Side-chain swaps in a nanobody against a bacterial DUF4242 domain-containing protein

The starting design is a nanobody (VHH) of 121 residues: QVQLVESGGGLVQPGGSLRLSCAASGFSVSNYTMTWVRQAPGKGPEWIATIYRIGFYTYADSTKGRFTISRDNAKNTLYLQMTSLKPEDTALYYCARLSLEKYGYQEPDYRGPGTQVTVSS

Its target is a bacterial DUF4242 domain-containing protein: MPKYIIERDIPGAGKLTPTELQGIAQKSCCILHEMGPSIQWLHSYVTGDKVYCIYIADSEQAIRDHAEKGGFPANRIEQITSIIDPTTGD

Modelled complex:
Amino acid sequence: MPKYIIERDIPGAGKLTPTELQGIAQKSCCILHEMGPSIQWLHSYVTGDKVYCIYIADSEQAIRDHAEKGGFPANRIEQITSIIDPTTGD
Amino acid sequence: QVQLVESGGGLVQPGGSLRLSCAASGFSVSNYTMTWVRQAPGKGPEWIATIYRIGFYTYADSTKGRFTISRDNAKNTLYLQMTSLKPEDTALYYCARLSLEKYGYQEPDYRGPGTQVTVSS
Repeated sequence: MPKYIIERDIPGAGKLTPTELQGIAQKSCCILHEMGPSIQWLHSYVTGDKVYCIYIADSEQAIRDHAEKGGFPANRIEQITSIIDPTTGD
Repeated sequence: QVQLVESGGGLVQPGGSLRLSCAASGFSVSNYTMTWVRQAPGKGPEWIATIYRIGFYTYADSTKGRFTISRDNAKNTLYLQMTSLKPEDTALYYCARLSLEKYGYQEPDYRGPGTQVTVSS
């Protein structure tokens, strides 16, 4: 299945507490469980006013359907074609 | 028909408190991301707070710790509790419903006419 990065504009996201982030994660996991194996959340990076989410999904539409169910923006969705790190240079 | 009607504004002294209400009709507030925005004379709109459909909240730095967004699903009403009010908080306050189907941007699809808050001695 393809891997995607999703940019979400969430003003004030960087001020969310660990408890608030835990609640958000729990609700997201419930939605993903209902959608089945066609979509999988890997992790997210929370910044000051944005959240960048890394997903594996059958299609971009699955990611948009999840965003609608959860009430999350999905401002930009891009397929990840490759990942590099320092070991790639070996 | 989708309507949003704000109330609860008025004249208040510095340090005072107000609770703004945004009564919604034509949709359930629990099903949408909702936001409060203010606009002072001669300034552009300023985002205040957002409550997301799944129930978490974010706040602008200028009002964090003083303002609290909430909703009452039974009354289909969004609230903004304001405390420790300052002259700089003087503005027209309005609520808006955000569209979750518009990729790339959080866009209001409906807003109310607003309620005036004036903080003055």

All structures and changes in binding described here are computed predictions, not experimental observations. Residues are numbered sequentially along each chain, not by an antibody scheme.

The nanobody sits on the target mainly through its CDR2 loop. There, Y52, I54 and F56 cover a largely hydrophobic patch that includes target I10, L16, I24 and F72, while binder R53 and T58 hydrogen-bond to the backbone of target E68 and P11, respectively. T33 in CDR1 bonds to the backbone of target G71, framework W47 rests on target P11, and Q106 in CDR3 lies against target P73. Each step alters the working design, meaning the best one so far.

1. What happens when T58R in CDR2 is combined with Y103L in CDR3? Predicted affinity falls, and the starting design stays. T58 bonds to the backbone of target P11 and fits against G12 and L16, whereas binder Y103 only grazes the target. The variant has no reliable pose. A long, charged arginine may fit poorly in the threonine's place, but the two swaps cannot be judged separately.

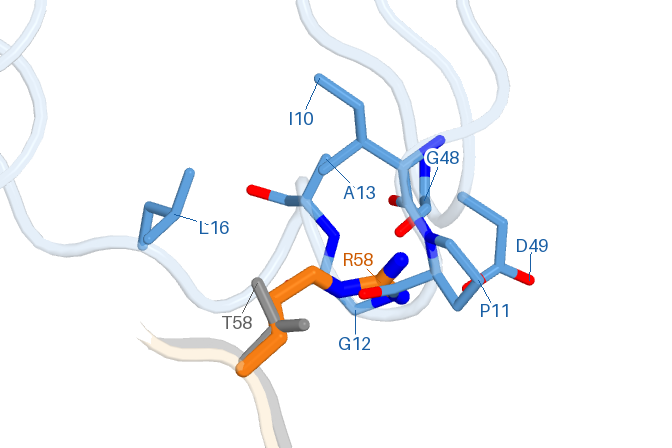
T58R on the earlier design's pose, with the old side chain gray, the new one orange, and target residues including P11, G12 and L16 blue. The close-ups each come from a single predicted structure, whose polar contacts are dashed; the text follows the consensus of the predictions, so the two can differ.

2. How does Y103R fare by itself? It is predicted to bind far more tightly and becomes the working design. Like the tyrosine, the arginine only brushes target R64, A74 and N75. Elsewhere, target F72 gains contact with binder Q106 and loses it with binder F56. These small shifts do not explain so large a gain.

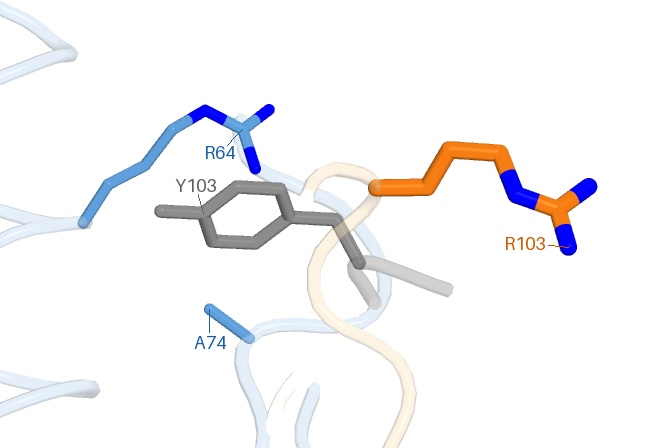
Y103R beside target R64 and A74.

3. What does K102W do at the neighboring CDR3 position? It is predicted to be severely damaging, so K102 stays. The lysine makes only glancing contact with target R64, yet the tryptophan variant cannot be placed with confidence. Perhaps the loop needs a flexible, polar residue here, even one that contributes little direct contact.

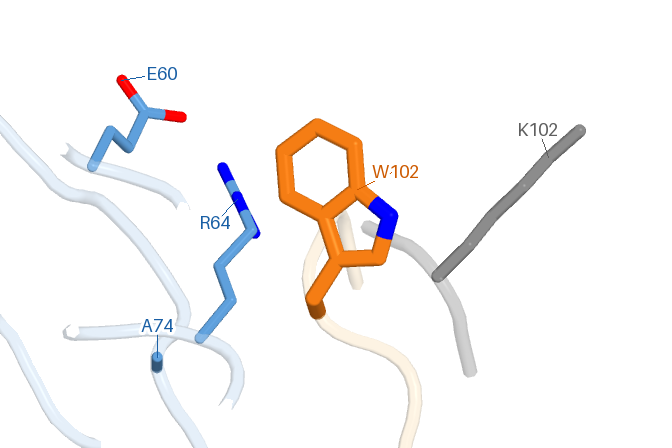
K102W on the earlier design's pose, near target E60, R64 and A74.

4. Suppose R53N in CDR2 comes with Q106Y in CDR3: what follows? The pair is far inferior by the score and is dropped. R53 bonds to the backbone of target E68 and lies along G70 and G71; binder Q106 bonds to the backbone of target G71 and touches F72 and P73. No dependable pose emerges afterward. Asparagine may be too short, tyrosine too bulky, or both.

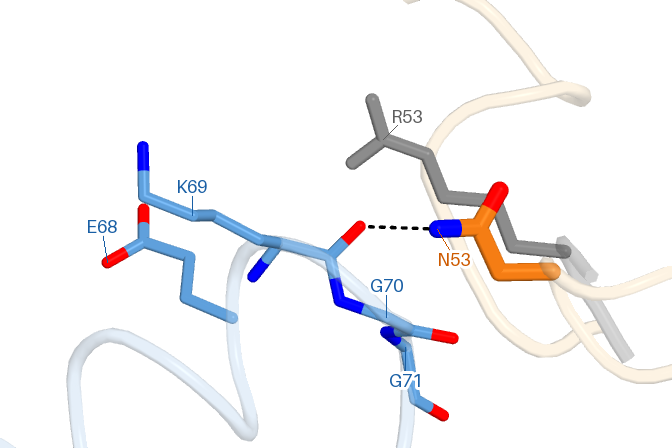
R53N beside target E68, K69, G70 and G71.

5. How does CDR3 respond to L100W? The variant is predicted to bind more weakly, and L100 remains. Leucine touches both A67 and E68 on a target helix, while tryptophan keeps only E68. A new hydrogen bond from the backbone of binder R103 to target R64 does not make up the difference. The broad ring probably fits here less well than a compact aliphatic chain.

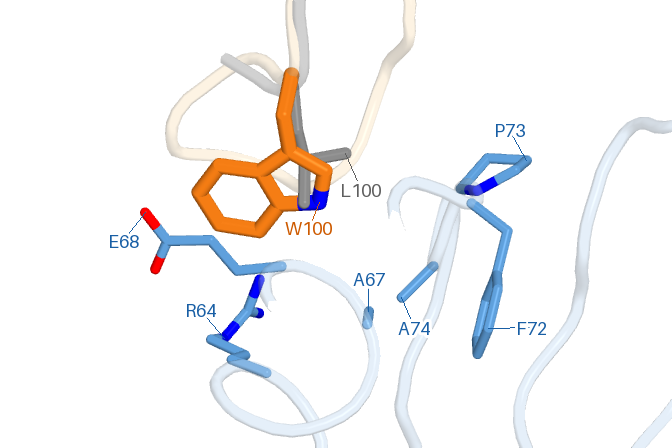
L100W among target residues including R64, A67 and E68.

6. What about K102F, back at the CDR3 lysine? Predicted affinity falls steeply, and the swap is discarded. Where lysine hardly reaches the target, phenylalanine rests on target P73 and bonds through its backbone to N75. However, binder G104 and Q106 lose their hydrogen bonds to target A74 and G71, and binder L100 leaves target A67. Taken with K102W, this suggests that an aromatic ring here disturbs how CDR3 sits.

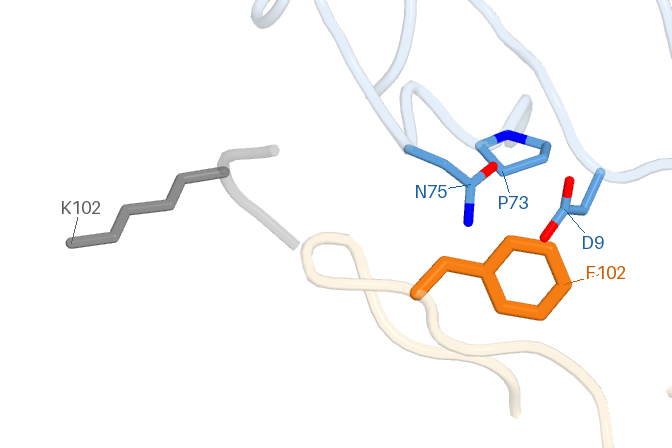
K102F near target D9, P73 and N75, with the old binder laid onto the new pose.

7. What comes of pairing I54V with T58R, both in CDR2? The combination is predicted to be strongly deleterious and is set aside. I54 lies against target K27, G70 and F72, and binder T58 bonds to the backbone of target P11; the variant's placement is uncertain. Valine offers less hydrophobic surface, and arginine removes the threonine hydroxyl. T58R has now appeared in two losing pairs, which casts suspicion on it without isolating it.

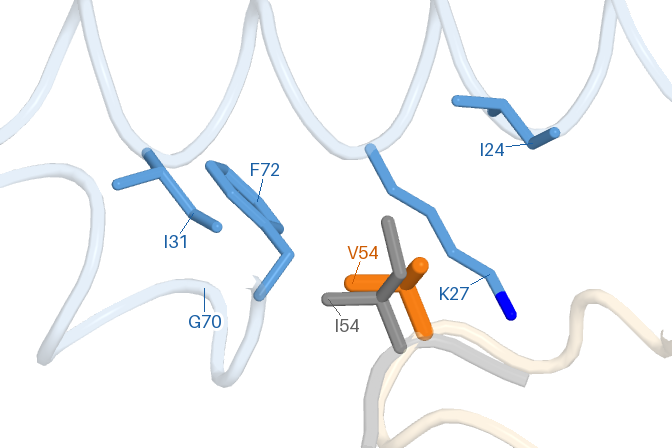
I54V on the earlier design's pose, near target K27, G70 and F72.

8. Does R53K, one positive CDR2 side chain for another, make a difference? Predicted affinity rises, and K53 joins R103 in the working design. The hydrogen bond moves from the backbone of target E68 to that of K69, and the lysine adds contact with K69 while keeping G70 and G71. Its slimmer tip may better suit the end of this target helix, where backbone carbonyls are available to a positive donor.

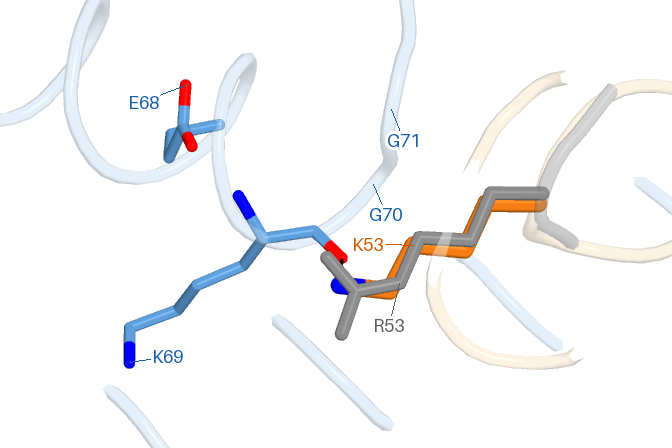
R53K against target E68, K69, G70 and G71.

9. What does the CDR3 swap Q106Y do alone? It is predicted to bind much more weakly and is not kept. Tyrosine spreads over target G71, F72 and P73 but lacks glutamine's bond to the G71 backbone. Binder L100 loses target P73, although binder I54 and Y105 gain contacts. The ring may crowd this loop and shift its neighbors, so added contacts need not mean a better fit.

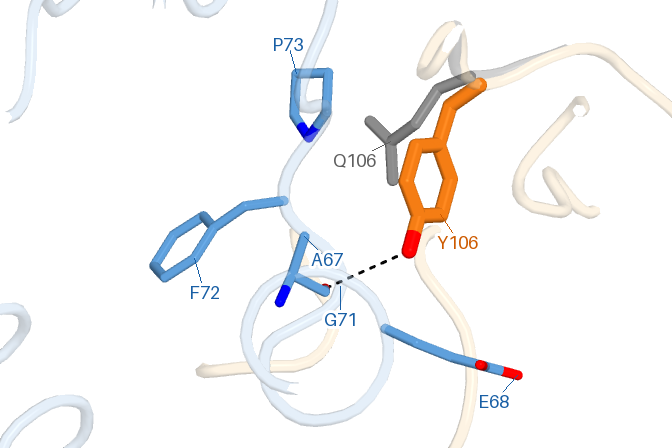
Q106Y beside target residues including G71, F72 and P73.

10. What if T58V replaces the CDR2 threonine's hydroxyl with a methyl group? The result is inferior by the score, so T58 stays. Threonine bonds to the backbone of target P11 and touches G12, while valine merely skims I10, P11, G12 and L16. Because the two side chains have nearly the same shape, the missing hydrogen bond is the likely cause.

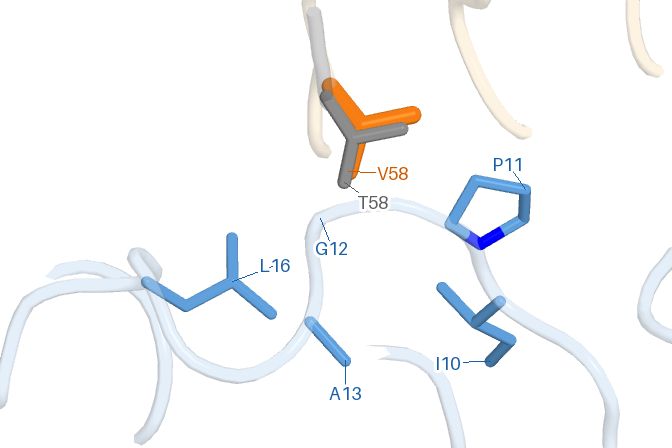
T58V near target I10, P11, G12 and L16.

11. How do L100I and Q106L fare together in CDR3? They are predicted to be advantageous, and both enter the working design. Position 100 keeps target A67 and trades E68 and P73 for G71 and F72. Binder L106 retains only target P73, giving up the hydrogen bond to G71. Meanwhile, binder Y52 reaches target F72, and binder I54 reaches target S28 and I31. Compact hydrophobic chains may let CDR2 settle more closely, though neither swap can take the credit alone.

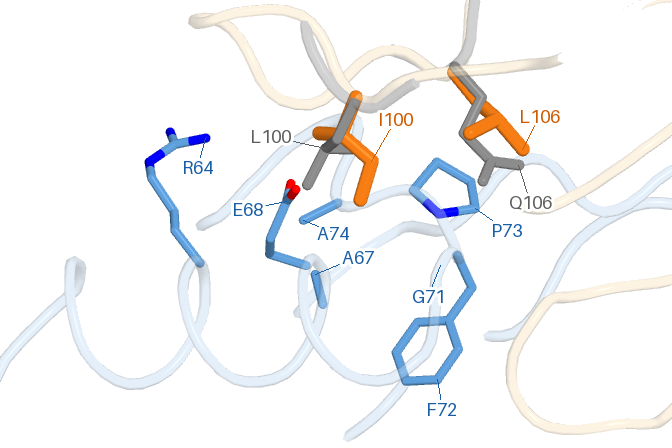
L100I and Q106L among target residues including A67, G71, F72 and P73.

12. What happens when T58S keeps the hydroxyl in CDR2 and removes the methyl? Predicted affinity falls sharply, and the working design is unchanged. Serine still bonds to the backbone of target P11 but no longer touches G12 or L16. Farther away, binder I54 loses target S28 and its backbone bond with G70, and binder I100 loses target A67. Read alongside T58V, this implies that the site uses both branches of threonine.

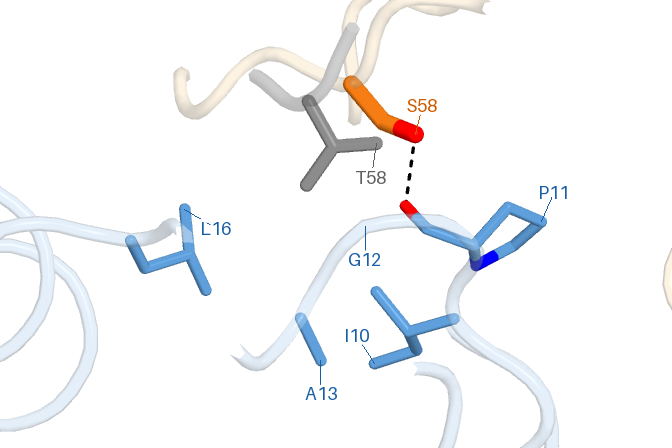
T58S beside target P11, G12 and L16.

13. What is the effect of adding a side chain to CDR3 with G104L? The swap is predicted to be highly damaging and is left behind. Glycine makes a backbone-to-backbone hydrogen bond with target A74, which leucine exchanges for contact with target P11. Binder Y52 also loses target F72, and binder I54 loses target S28 and I31. Glycine probably permits a close approach or backbone shape that leucine cannot match.

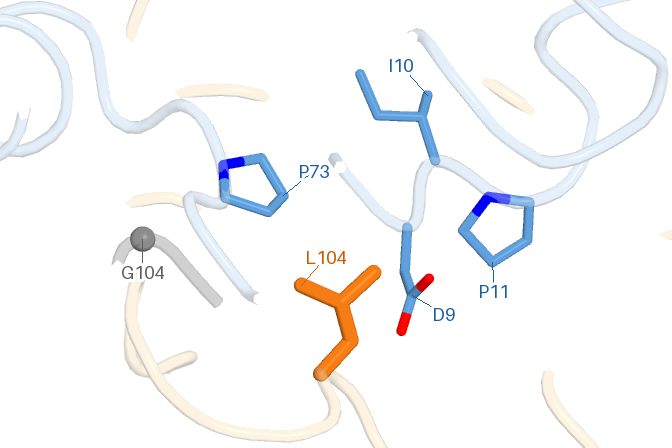
G104L near target P11 and P73, with the old binder laid onto the new pose.

14. Where do I54D and F56I, both in CDR2, take the design? It is far inferior by the score, and neither swap is retained. I54 nestles among target K27, S28, I31, G70 and F72, while binder F56 covers target I10, L16 and I24. The variant yields no trustworthy pose. Burying aspartate's charge is likely to be costly, and isoleucine covers less than a phenyl ring, but their separate effects are unknown.

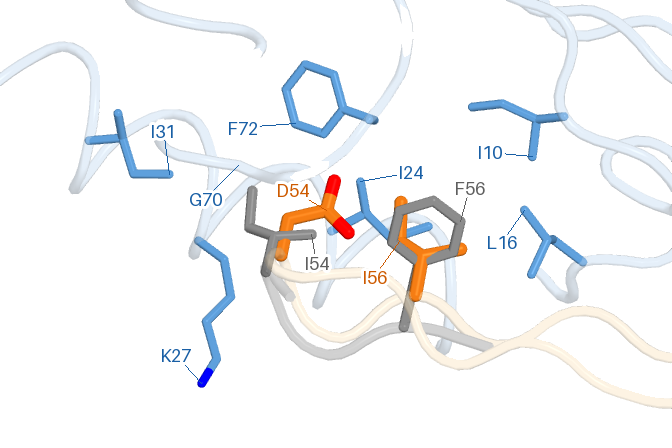
I54D and F56I on the earlier design's pose, near target I10, L16, I24, I31 and F72.

15. And if that CDR2 isoleucine becomes aromatic, through I54Y? Binding is predicted to be much weaker, so I54 stays. Tyrosine keeps target K27, I31 and G70 and makes hydrogen bonds with K27 and K69, but loses S28, F72 and the backbone bond with G70. Binder K53 and I100 shed contacts too. The larger, more polar side chain seems unable to sit where isoleucine does.

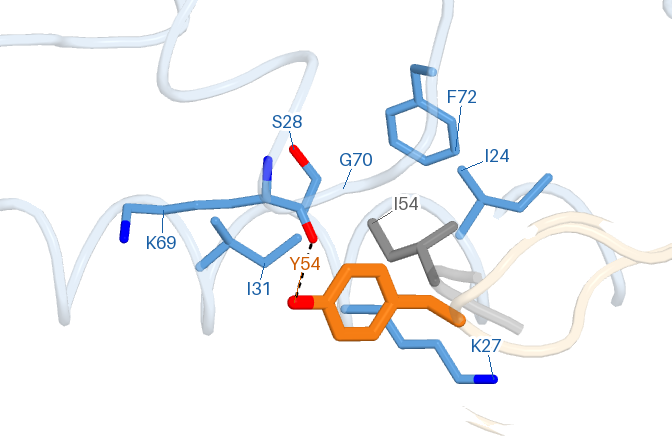
I54Y among target residues including K27, I31, K69 and F72.

16. What do the adjacent CDR3 swaps Y105S and L106W bring? Predicted affinity falls a long way, and both are rejected. Position 105 only grazes target N75 with either residue. Tryptophan extends from target P73 onto G71 and F72, but binder Y52 loses target F72, and binder I54 trades target S28 and I31 for I24. The resemblance to Q106Y points toward excess bulk at 106, although Y105S may contribute.

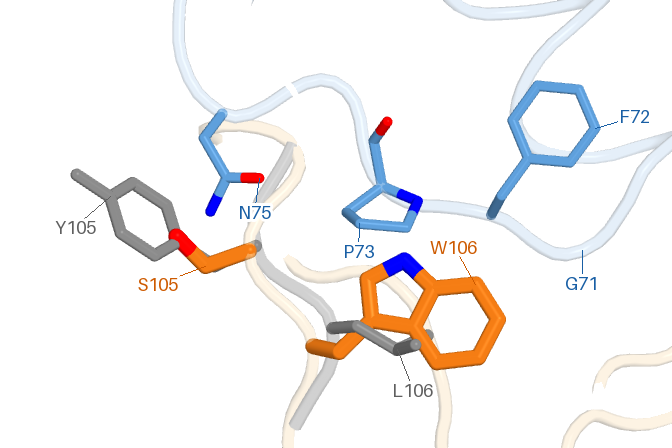
L106W and Y105S beside target G71, F72, P73 and N75.

17. How does the design respond to T33Y in CDR1 plus I100Y in CDR3? The pair is predicted to be very deleterious and is not carried forward. T33 bonds to the backbone of target G71, and binder I100 touches target A67, G71 and F72. With the tyrosines, the pose is too uncertain to read. Both positions face the same target glycine, where there may be too little room for large rings.

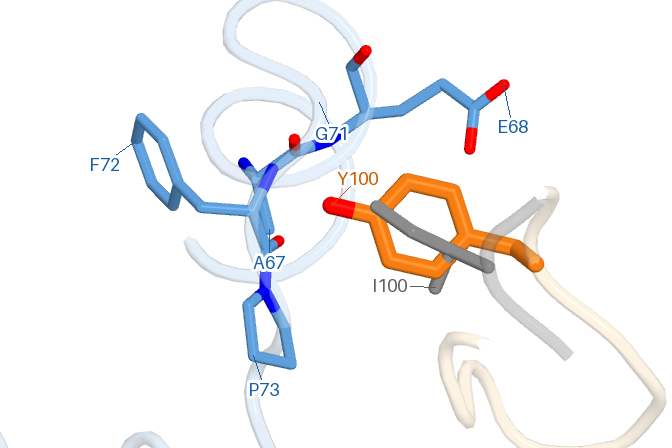
I100Y on the earlier design's pose, near target A67, G71 and F72.

18. What results from placing two arginines in CDR2, with F56R and T58R? This variant is predicted to bind far more weakly, and the working design stands. F56 covers target I10, L16 and I24, and binder T58 holds the target's P11 backbone; no convincing placement is found without them. Charged groups probably suit this hydrophobic patch poorly, though the loss cannot be divided between the swaps.

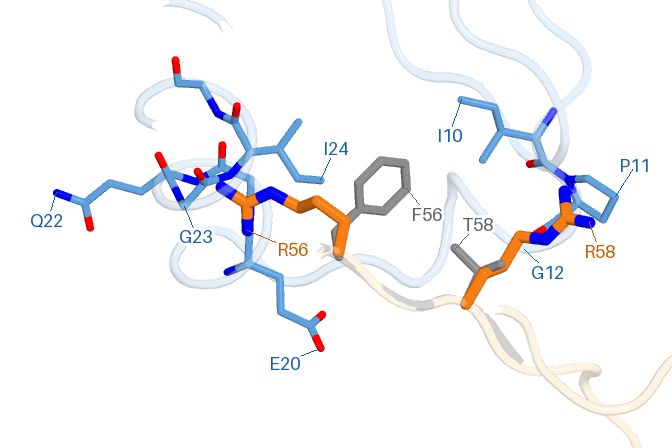
T58R and F56R on the earlier design's pose, near target I10, P11, G12 and I24.

The best design overall comes from step 11 and carries R53K, L100I, Y103R and Q106L. It is predicted to bind far more tightly than the start, with a confidently modelled interface.

Its sequence is: QVQLVESGGGLVQPGGSLRLSCAASGFSVSNYTMTWVRQAPGKGPEWIATIYKIGFYTYADSTKGRFTISRDNAKNTLYLQMTSLKPEDTALYYCARLSIEKRGYLEPDYRGPGTQVTVSS

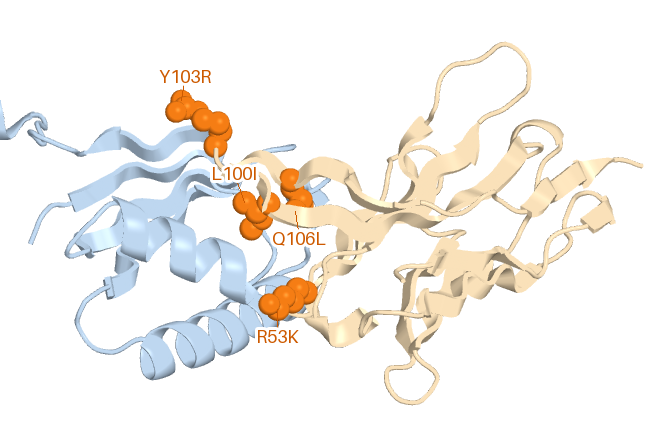
The whole final complex, with the target pale blue, the binder pale orange, and the side chains that differ from the start as orange spheres.

Against this target, the predictions favor a hydrophobic center surrounded by hydrogen bonds to the target's backbone. CDR2 supplies that center: aromatic Y52 and F56 cover target I10, L16, I24 and F72, and aliphatic I54 fits between the target helix bearing K27, S28 and I31 and the stretch from G70 to F72. Binder position 58 does best with threonine, apparently using its hydroxyl to bond and its methyl to pack. Lysine is preferred at binder 53, where it reaches the backbone of target E68 and K69 in the final model, and binder T33 holds the backbone of target G71.

In CDR3, the predictions favor medium-sized aliphatic residues at 100 and 106, tested as the isoleucine and leucine pair, along with glycine at 104 for its backbone bond to target A74. They also favor binder K102 and especially R103, although direct contacts say little about why.

The swaps to avoid, by these predictions, are aromatic rings at binder 54, 100, 102 and 106, a bulky residue at 104, and even close relatives of threonine at 58. Charges at 54, 56 and 58 also look unfavorable, though that evidence comes only from paired swaps. A larger side chain often finds new contacts on this surface while costing its neighbors theirs, so each swap is best judged across the whole interface.